# Side-chain substitutions in a nanobody against a RelE/ParE family toxin

The site on this type II toxin-antitoxin system RelE/ParE family toxin, from the PVC group, posed a mixed chemical problem: a binder had to cover nonpolar side chains on helices and strands while accommodating the charged residues among them. All structures and binding outcomes described here were computed rather than measured.

Target sequence: MKRKITFYETAEGASPVEKFLRKQTVQVRKAVAAGFMHIQNDTNPEHLFRKMTATDGLWEIRIKQGGNIFRLLCFFHGSELIVVASGFQKKTQKTPRQEIKTAEARKKDYFRRQAQ

Starting nanobody (VHH): QVQLVESVGGLVQPGDSLRLSCAASGPRSLTASTAWFRQVPGKEREFVSHINMLDLTNYADSVEGRFTISRDSAKRTVYLQMNTLAPEDTAAYYCAASSIILPRPFYPSQYESWGQGTLVTVSS

A model of the two together, with the target as the first chain:
Amino acid sequence: MKRKITFYETAEGASPVEKFLRKQTVQVRKAVAAGFMHIQNDTNPEHLFRKMTATDGLWEIRIKQGGNIFRLLCFFHGSELIVVASGFQKKTQKTPRQEIKTAEARKKDYFRRQAQ
Amino acid sequence: QVQLVESVGGLVQPGDSLRLSCAASGPRSLTASTAWFRQVPGKEREFVSHINMLDLTNYADSVEGRFTISRDSAKRTVYLQMNTLAPEDTAAYYCAASSIILPRPFYPSQYESWGQGTLVTVSS
Repeated sequence: MKRKITFYETAEGASPVEKFLRKQTVQVRKAVAAGFMHIQNDTNPEHLFRKMTATDGLWEIRIKQGGNIFRLLCFFHGSELIVVASGFQKKTQKTPRQEIKTAEARKKDYFRRQAQ
Repeated sequence: QVQLVESVGGLVQPGDSLRLSCAASGPRSLTASTAWFRQVPGKEREFVSHINMLDLTNYADSVEGRFTISRDSAKRTVYLQMNTLAPEDTAAYYCAASSIILPRPFYPSQYESWGQGTLVTVSS
């Protein structure tokens, strides 16, 4: 295992990504887990895990299941820790601006609290 | 560190059911996944069941269909429901936790934290 994936937590300990994923079907959760395994082992195809342009260092994990696309926005902490900041389902190709703003705000919150 | 507290086990008859619990305290990131292992004296620790943060589960072949693992995130507790117990299920049962969201569940080395163990005896 070459990288770790973890979920962003609010200061109160809530995990929005965990909550989002627990609402999904078991088939979706299995597909997400398979994608995470590939990313952790650095064996993922490029389309599964890509850096997002015009963002503050965000990456996107794209999981396809049953004709639906599930998107997880994440960022690196160092070279070997990936922090998943948000998750959503959209059928469009373009990531909504609000999802990017949410993920960037969570990234800032994460590093502010780590700087202690 | 994480502390894992298992429920009290028990002495039961063949065919009975028993439910074990494993309550976690300490940093949540260190309990991203939880497993049960069991050990009979003189034998190696044996994988029983695993549940991860996405509520995906794995079972050893010897317990699949009889045992069910589940998680209560609010209580930070993982349960092992053991049905149709047989003398072969007699062992010390250990819960274990990992900071890895998706570990290789069968391997004890994937788990950084361990409970003290609780004895389950199935007699006839």

Numbering was sequential along each chain, without an antibody scheme. Each design was made from, and compared with, the best so far, termed the reference.

## L to D at position 54

D replaced binder L54, a CDR2 residue that lay against target F7, L21 and A33 and formed a backbone hydrogen bond to target R29. The predicted effect was strongly unfavorable for binding. No reliable pose emerged, plausibly because a carboxylate was costly to bury among nonpolar groups.

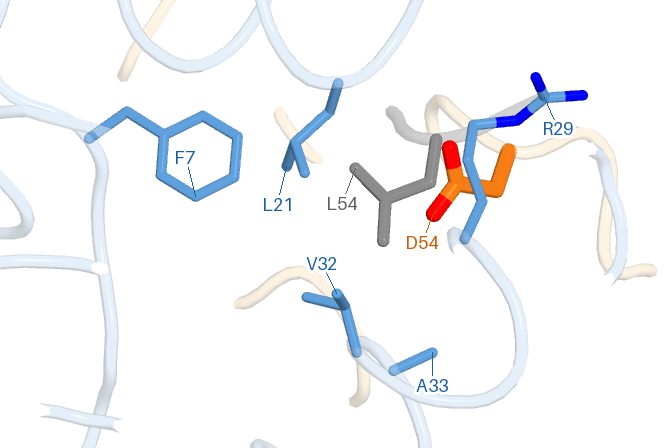
L to D at position 54, with the old side chain gray, the new one orange, and target F7, L21, R29 and A33 blue. Throughout, dashed lines are the polar contacts of just the one model drawn; the text goes by what most predictions agree on, which may be fewer bonds.

## A to N at position 32

N replaced binder A32 in CDR1, which had no persistent target contact. The variant's predicted affinity came out about even with the reference. The amide hydrogen-bonded to target T6, perhaps only repaying the cost of shedding water, and the substitution was not kept.

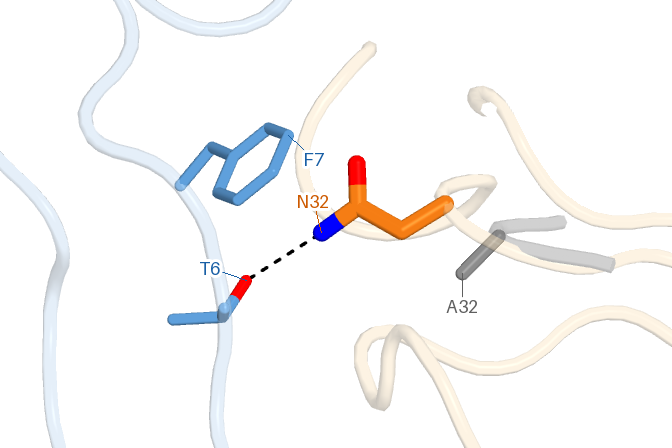
A to N at position 32, beside target T6 and F7.

## L to K at position 54, L to F at 56 and 102

Three binder leucines changed: L54 from the nonpolar patch, L56 from against target R29 and K30, and CDR3 L102 from against target A33, F36 and M37. Modelled binding worsened greatly. The binder could not be placed confidently; burying a charge was a possible cause, but no substitution was isolated.

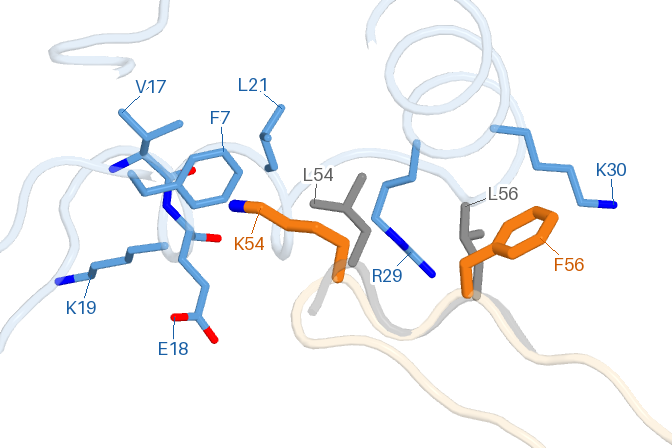
Binder K54 and F56, overlaid on the reference pose near target F7, L21, R29 and K30.

## L to G at position 54, D to G at 55, L to Y at 56

This design altered both CDR2 leucines and the intervening D55, which formed a salt bridge with target R22. The computed effect was highly unfavorable. No dependable pose was obtained; the glycines probably sacrificed packing and charge pairing while loosening the loop.

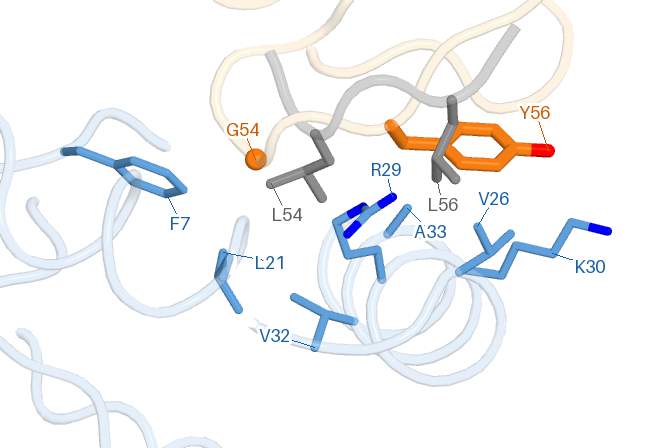
Binder substitutions G54 and Y56, with target F7, L21, R29 and K30.

## R to F at position 28, L to K at 54, I to K at 100

Binder L54 changed alongside CDR1 R28, which grazed target E9 and G13, and CDR3 I100, which rested on target M1. Predicted affinity came out far behind the reference. The pose was again uncertain, and K54 was a likely but unproven cause.

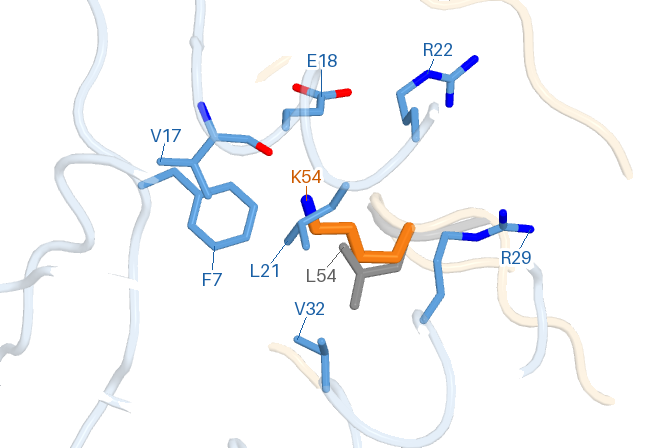
L to K at position 54, overlaid on the reference pose near target F7, E18 and L21.

## L to Y at position 54

Tyrosine took the place of binder L54 against target F7, L21 and A33. Binding was predicted to worsen sharply. No convincing pose formed, suggesting that the patch accommodated a bulky, hydroxyl-bearing ring poorly.

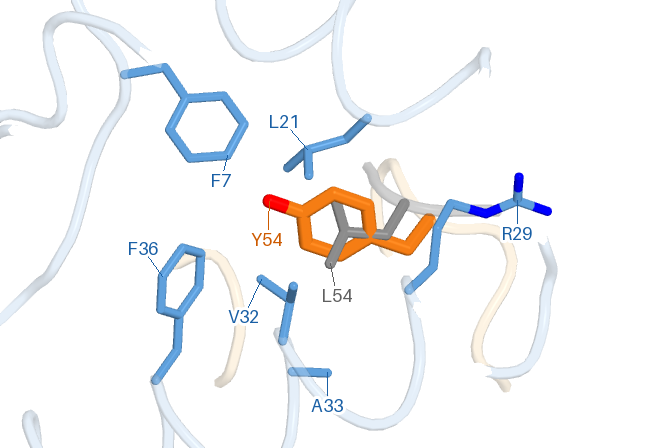
L to Y at position 54, among target F7, L21, A33 and F36.

## L to F at position 54

Phenylalanine replaced binder L54 at the same nonpolar patch. The modelled effect was unfavorable for binding. The ring contacted target L21, R29, V32, A33 and F36, and binder I101 also reached F36, but position 54 lost target F7 and its backbone hydrogen bond. Shape apparently mattered as well as hydrophobicity.

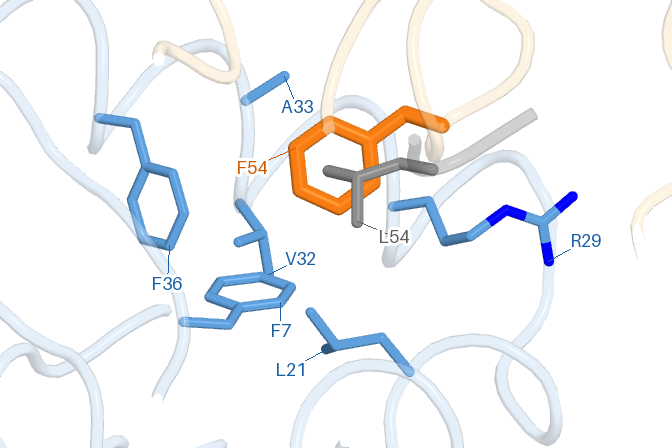
L to F at position 54, among target F7, L21, V32 and F36.

## R to E at position 28

This substitution reversed the charge of binder R28, which only brushed target E9 and G13. Computed affinity came out behind the reference. E28 contacted both residues and made a backbone hydrogen bond to E9, but repulsion between the neighboring carboxylates probably outweighed these gains.

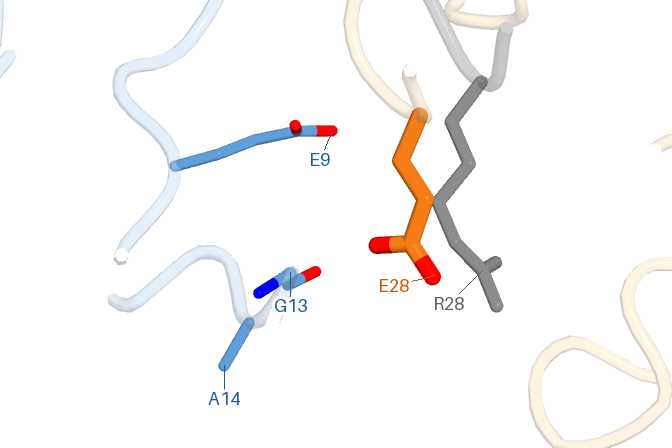
R to E at position 28, beside target E9, G13 and A14.

## R to H at position 28, M to Y at 53, I to Y at 100

In the reference, binder R28 skimmed target E9 and G13, CDR2 M53 lay on target F7 and E18, and I100 met target M1. Predicted binding worsened. H28 made no lasting contact, Y53 kept its partners and hydrogen-bonded to E18, and Y100 added target K4. These contacts did not explain the decline.

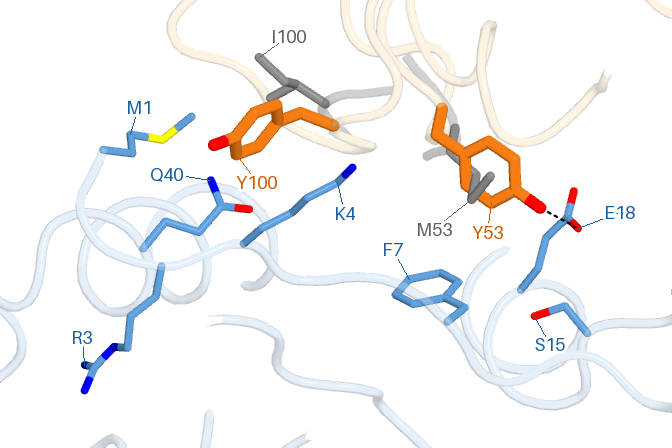
Binder substitutions Y53 and Y100, with target M1, K4, F7 and E18.

## L to A at position 54

Alanine shortened the binder side chain that touched target F7, L21 and A33. The expected effect on binding was unfavorable. The backbone hydrogen bond to target R29 survived and binder I101 gained target F36, but the leucine's packing disappeared, which likely accounted for the loss.

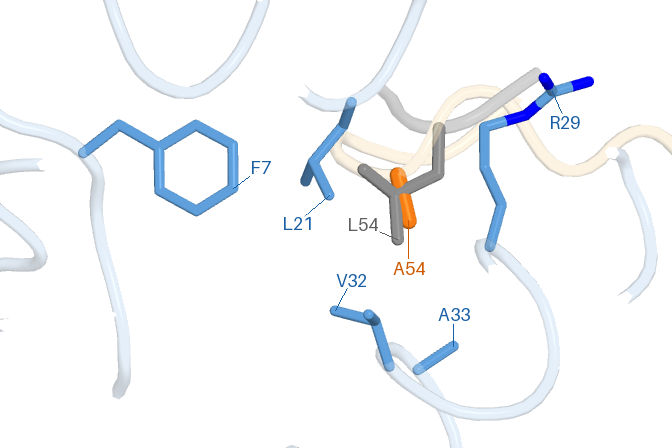
L to A at position 54, facing target F7, L21, R29 and A33.

## L to E at position 54

Glutamate replaced binder L54 amid target F7, L21 and A33. Modelled affinity fell far behind the reference. As with aspartate, no trustworthy pose resulted, consistent with a patch that disfavored buried charge.

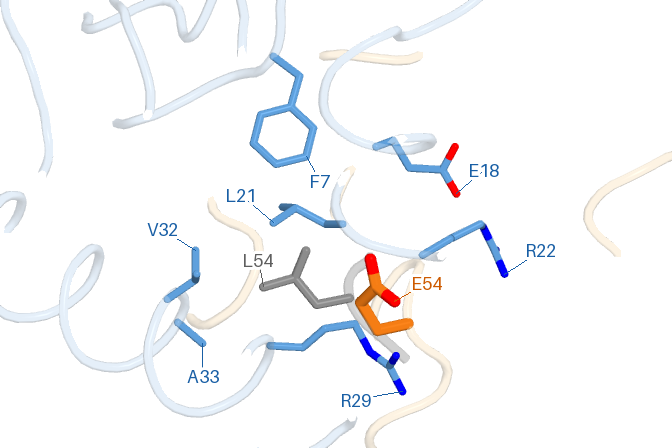
L to E at position 54, near target F7, E18, L21 and R22.

## R to S at position 28, A to N at 32, I to Y at 100

Binder R28 had lightly touched target E9 and G13, A32 had lacked a steady partner, and I100 had leaned on target M1. Predicted binding improved, and this design became the reference. S28 and N32 hydrogen-bonded to target E9 and T6, respectively, while Y100 covered target M1 and K4. This comparison alone could not apportion the gain.

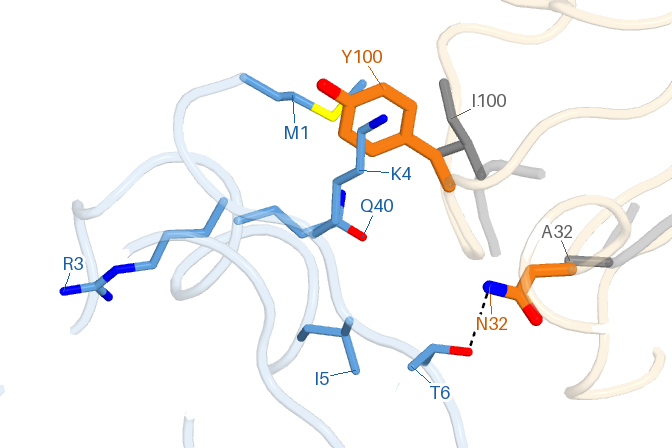
Binder substitutions Y100 and N32, with target M1, K4 and T6.

## Y to I at position 100

Binder Y100, lying against target M1 and K4, reverted to isoleucine. The computed effect was strongly unfavorable, so tyrosine was retained. I100 touched both residues, but binder L54 lost target A33, L56 lost target K30, and S99 lost its hydrogen bond to target K4. In this background, the longer side chain may have helped seat the whole interface.

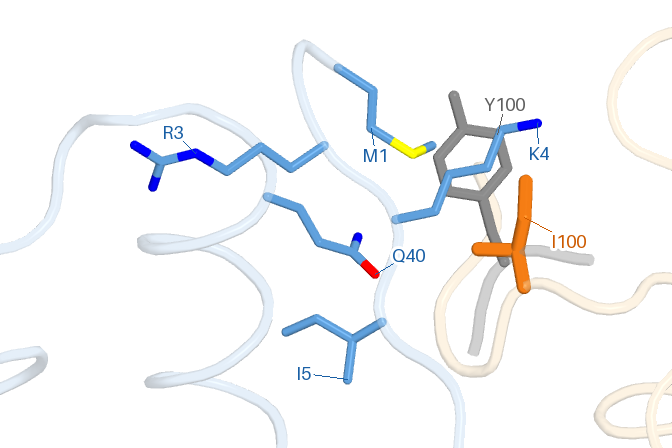
Y to I at position 100, near target M1, K4 and Q40.

## S to A at position 28

Alanine replaced binder S28, which hydrogen-bonded to target E9. Predicted affinity came out ahead, making this design the reference. A28 merely grazed target T6, while binder S29 and L30 settled against target K4, and N32 moved its hydrogen bond from T6 to the target I5 backbone. K4 lost its hydrogen bond with binder S99 and its packing with Y100. The benefit may have come from CDR1 repositioning.

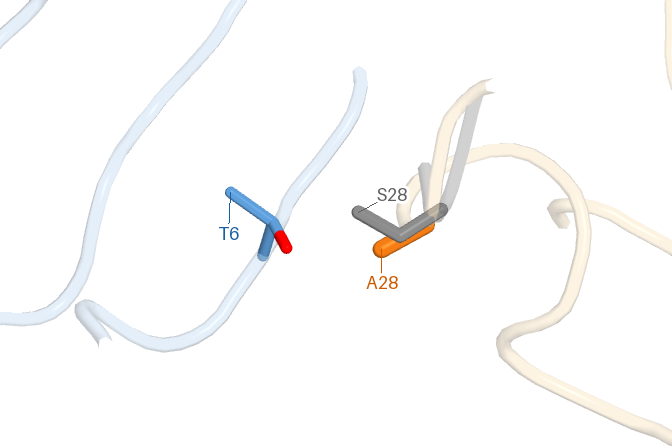
S to A at position 28 near target T6, with the old binder overlaid on the new pose.

## Q to N at position 110

Asparagine replaced binder Q110, a CDR3 residue without stable target contact. Modelled binding improved, and the substitution was carried forward. N110 likewise made no steady contact, but binder Y100 gained target K4 and Q40, and I101 gained target M37. Binder S29 and L30 left K4, and S99 lost a backbone hydrogen bond to Q40. The effect was presumably indirect, perhaps through CDR3 conformation.

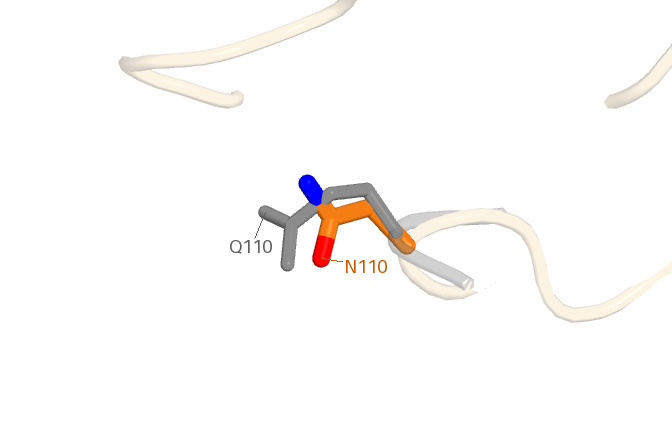
Q to N at position 110, with no target residue near enough to draw.

## A to P at position 28, L to I at 56, S to R at 99

Binder A28 had brushed target T6 and E9, L56 had lain along target R29 and K30, and S99 had touched target K4. The predicted effect was highly unfavorable. The pose shifted: P28 grazed E9, I56 met target K30 and A33, and R99 made a backbone hydrogen bond to T6. Despite some gains elsewhere, binder D55 lost its salt bridge to target R22, and N32 and S73 lost hydrogen bonds to target I5 and E18, respectively. These losses plausibly contributed, though no single substitution could be blamed.

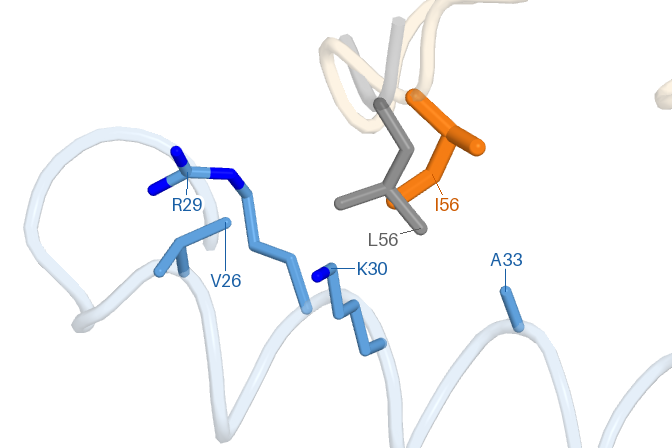
L to I at position 56, beside target V26, R29, K30 and A33.

## Y to R at position 100

Arginine replaced binder Y100, which contacted target M1, K4 and Q40. Computed affinity came out about even, and the reference was unchanged. R100 hydrogen-bonded to target N41 but approached the like-charged target K2. Binder S29 and L30 regained K4, and S99 its backbone hydrogen bond to Q40, so gains and losses may have cancelled.

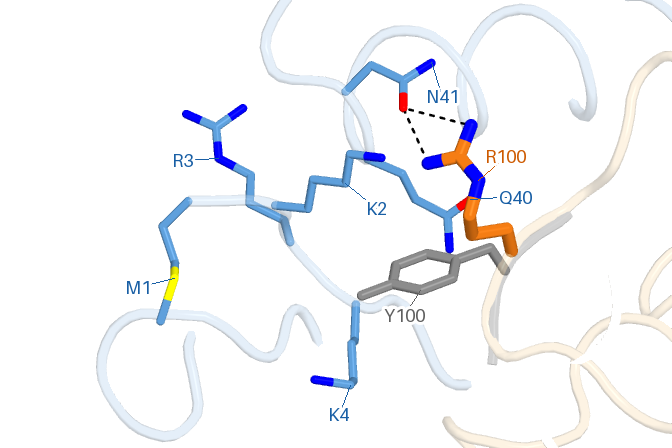
Y to R at position 100, near target M1, K2, Q40 and N41.

## The final design and what the predictions favored

The best design carried R to A at position 28, A to N at 32, I to Y at 100 and Q to N at 110. Its interface was confidently modelled, and its predicted binding was far better than that of the starting nanobody.

Final sequence: QVQLVESVGGLVQPGDSLRLSCAASGPASLTNSTAWFRQVPGKEREFVSHINMLDLTNYADSVEGRFTISRDSAKRTVYLQMNTLAPEDTAAYYCAASSYILPRPFYPSNYESWGQGTLVTVSS

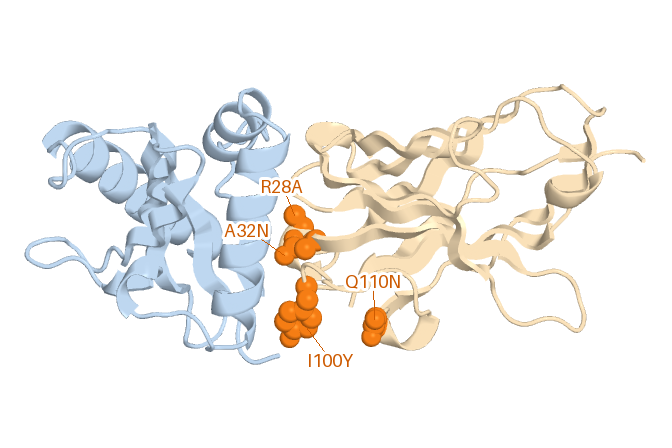
The final complex, with the target pale blue, the binder pale orange, and side chains differing from the start as orange spheres.

The predictions favored a nonpolar center with polar contacts around it. Binder M53, L54, I101 and P103 together covered target F7, V32, A33, F36 and M37, while L56 lay along target R29 and K30. Binder D55 and R71 formed salt bridges with target R22 and E18, respectively, and N32, neutral when introduced alone, hydrogen-bonded to the target I5 backbone.

Leucine was preferred at binder position 54 over every replacement tried. Position 100 favored a long side chain with a polar end, tyrosine or arginine, in the later designs; position 28 did best with a small alanine, and position 110 with asparagine. The predictions argued against charge, aromatic bulk or truncation at 54, an acid at 28 beside target E9, and combined substitutions that disturbed the CDR2 contacts.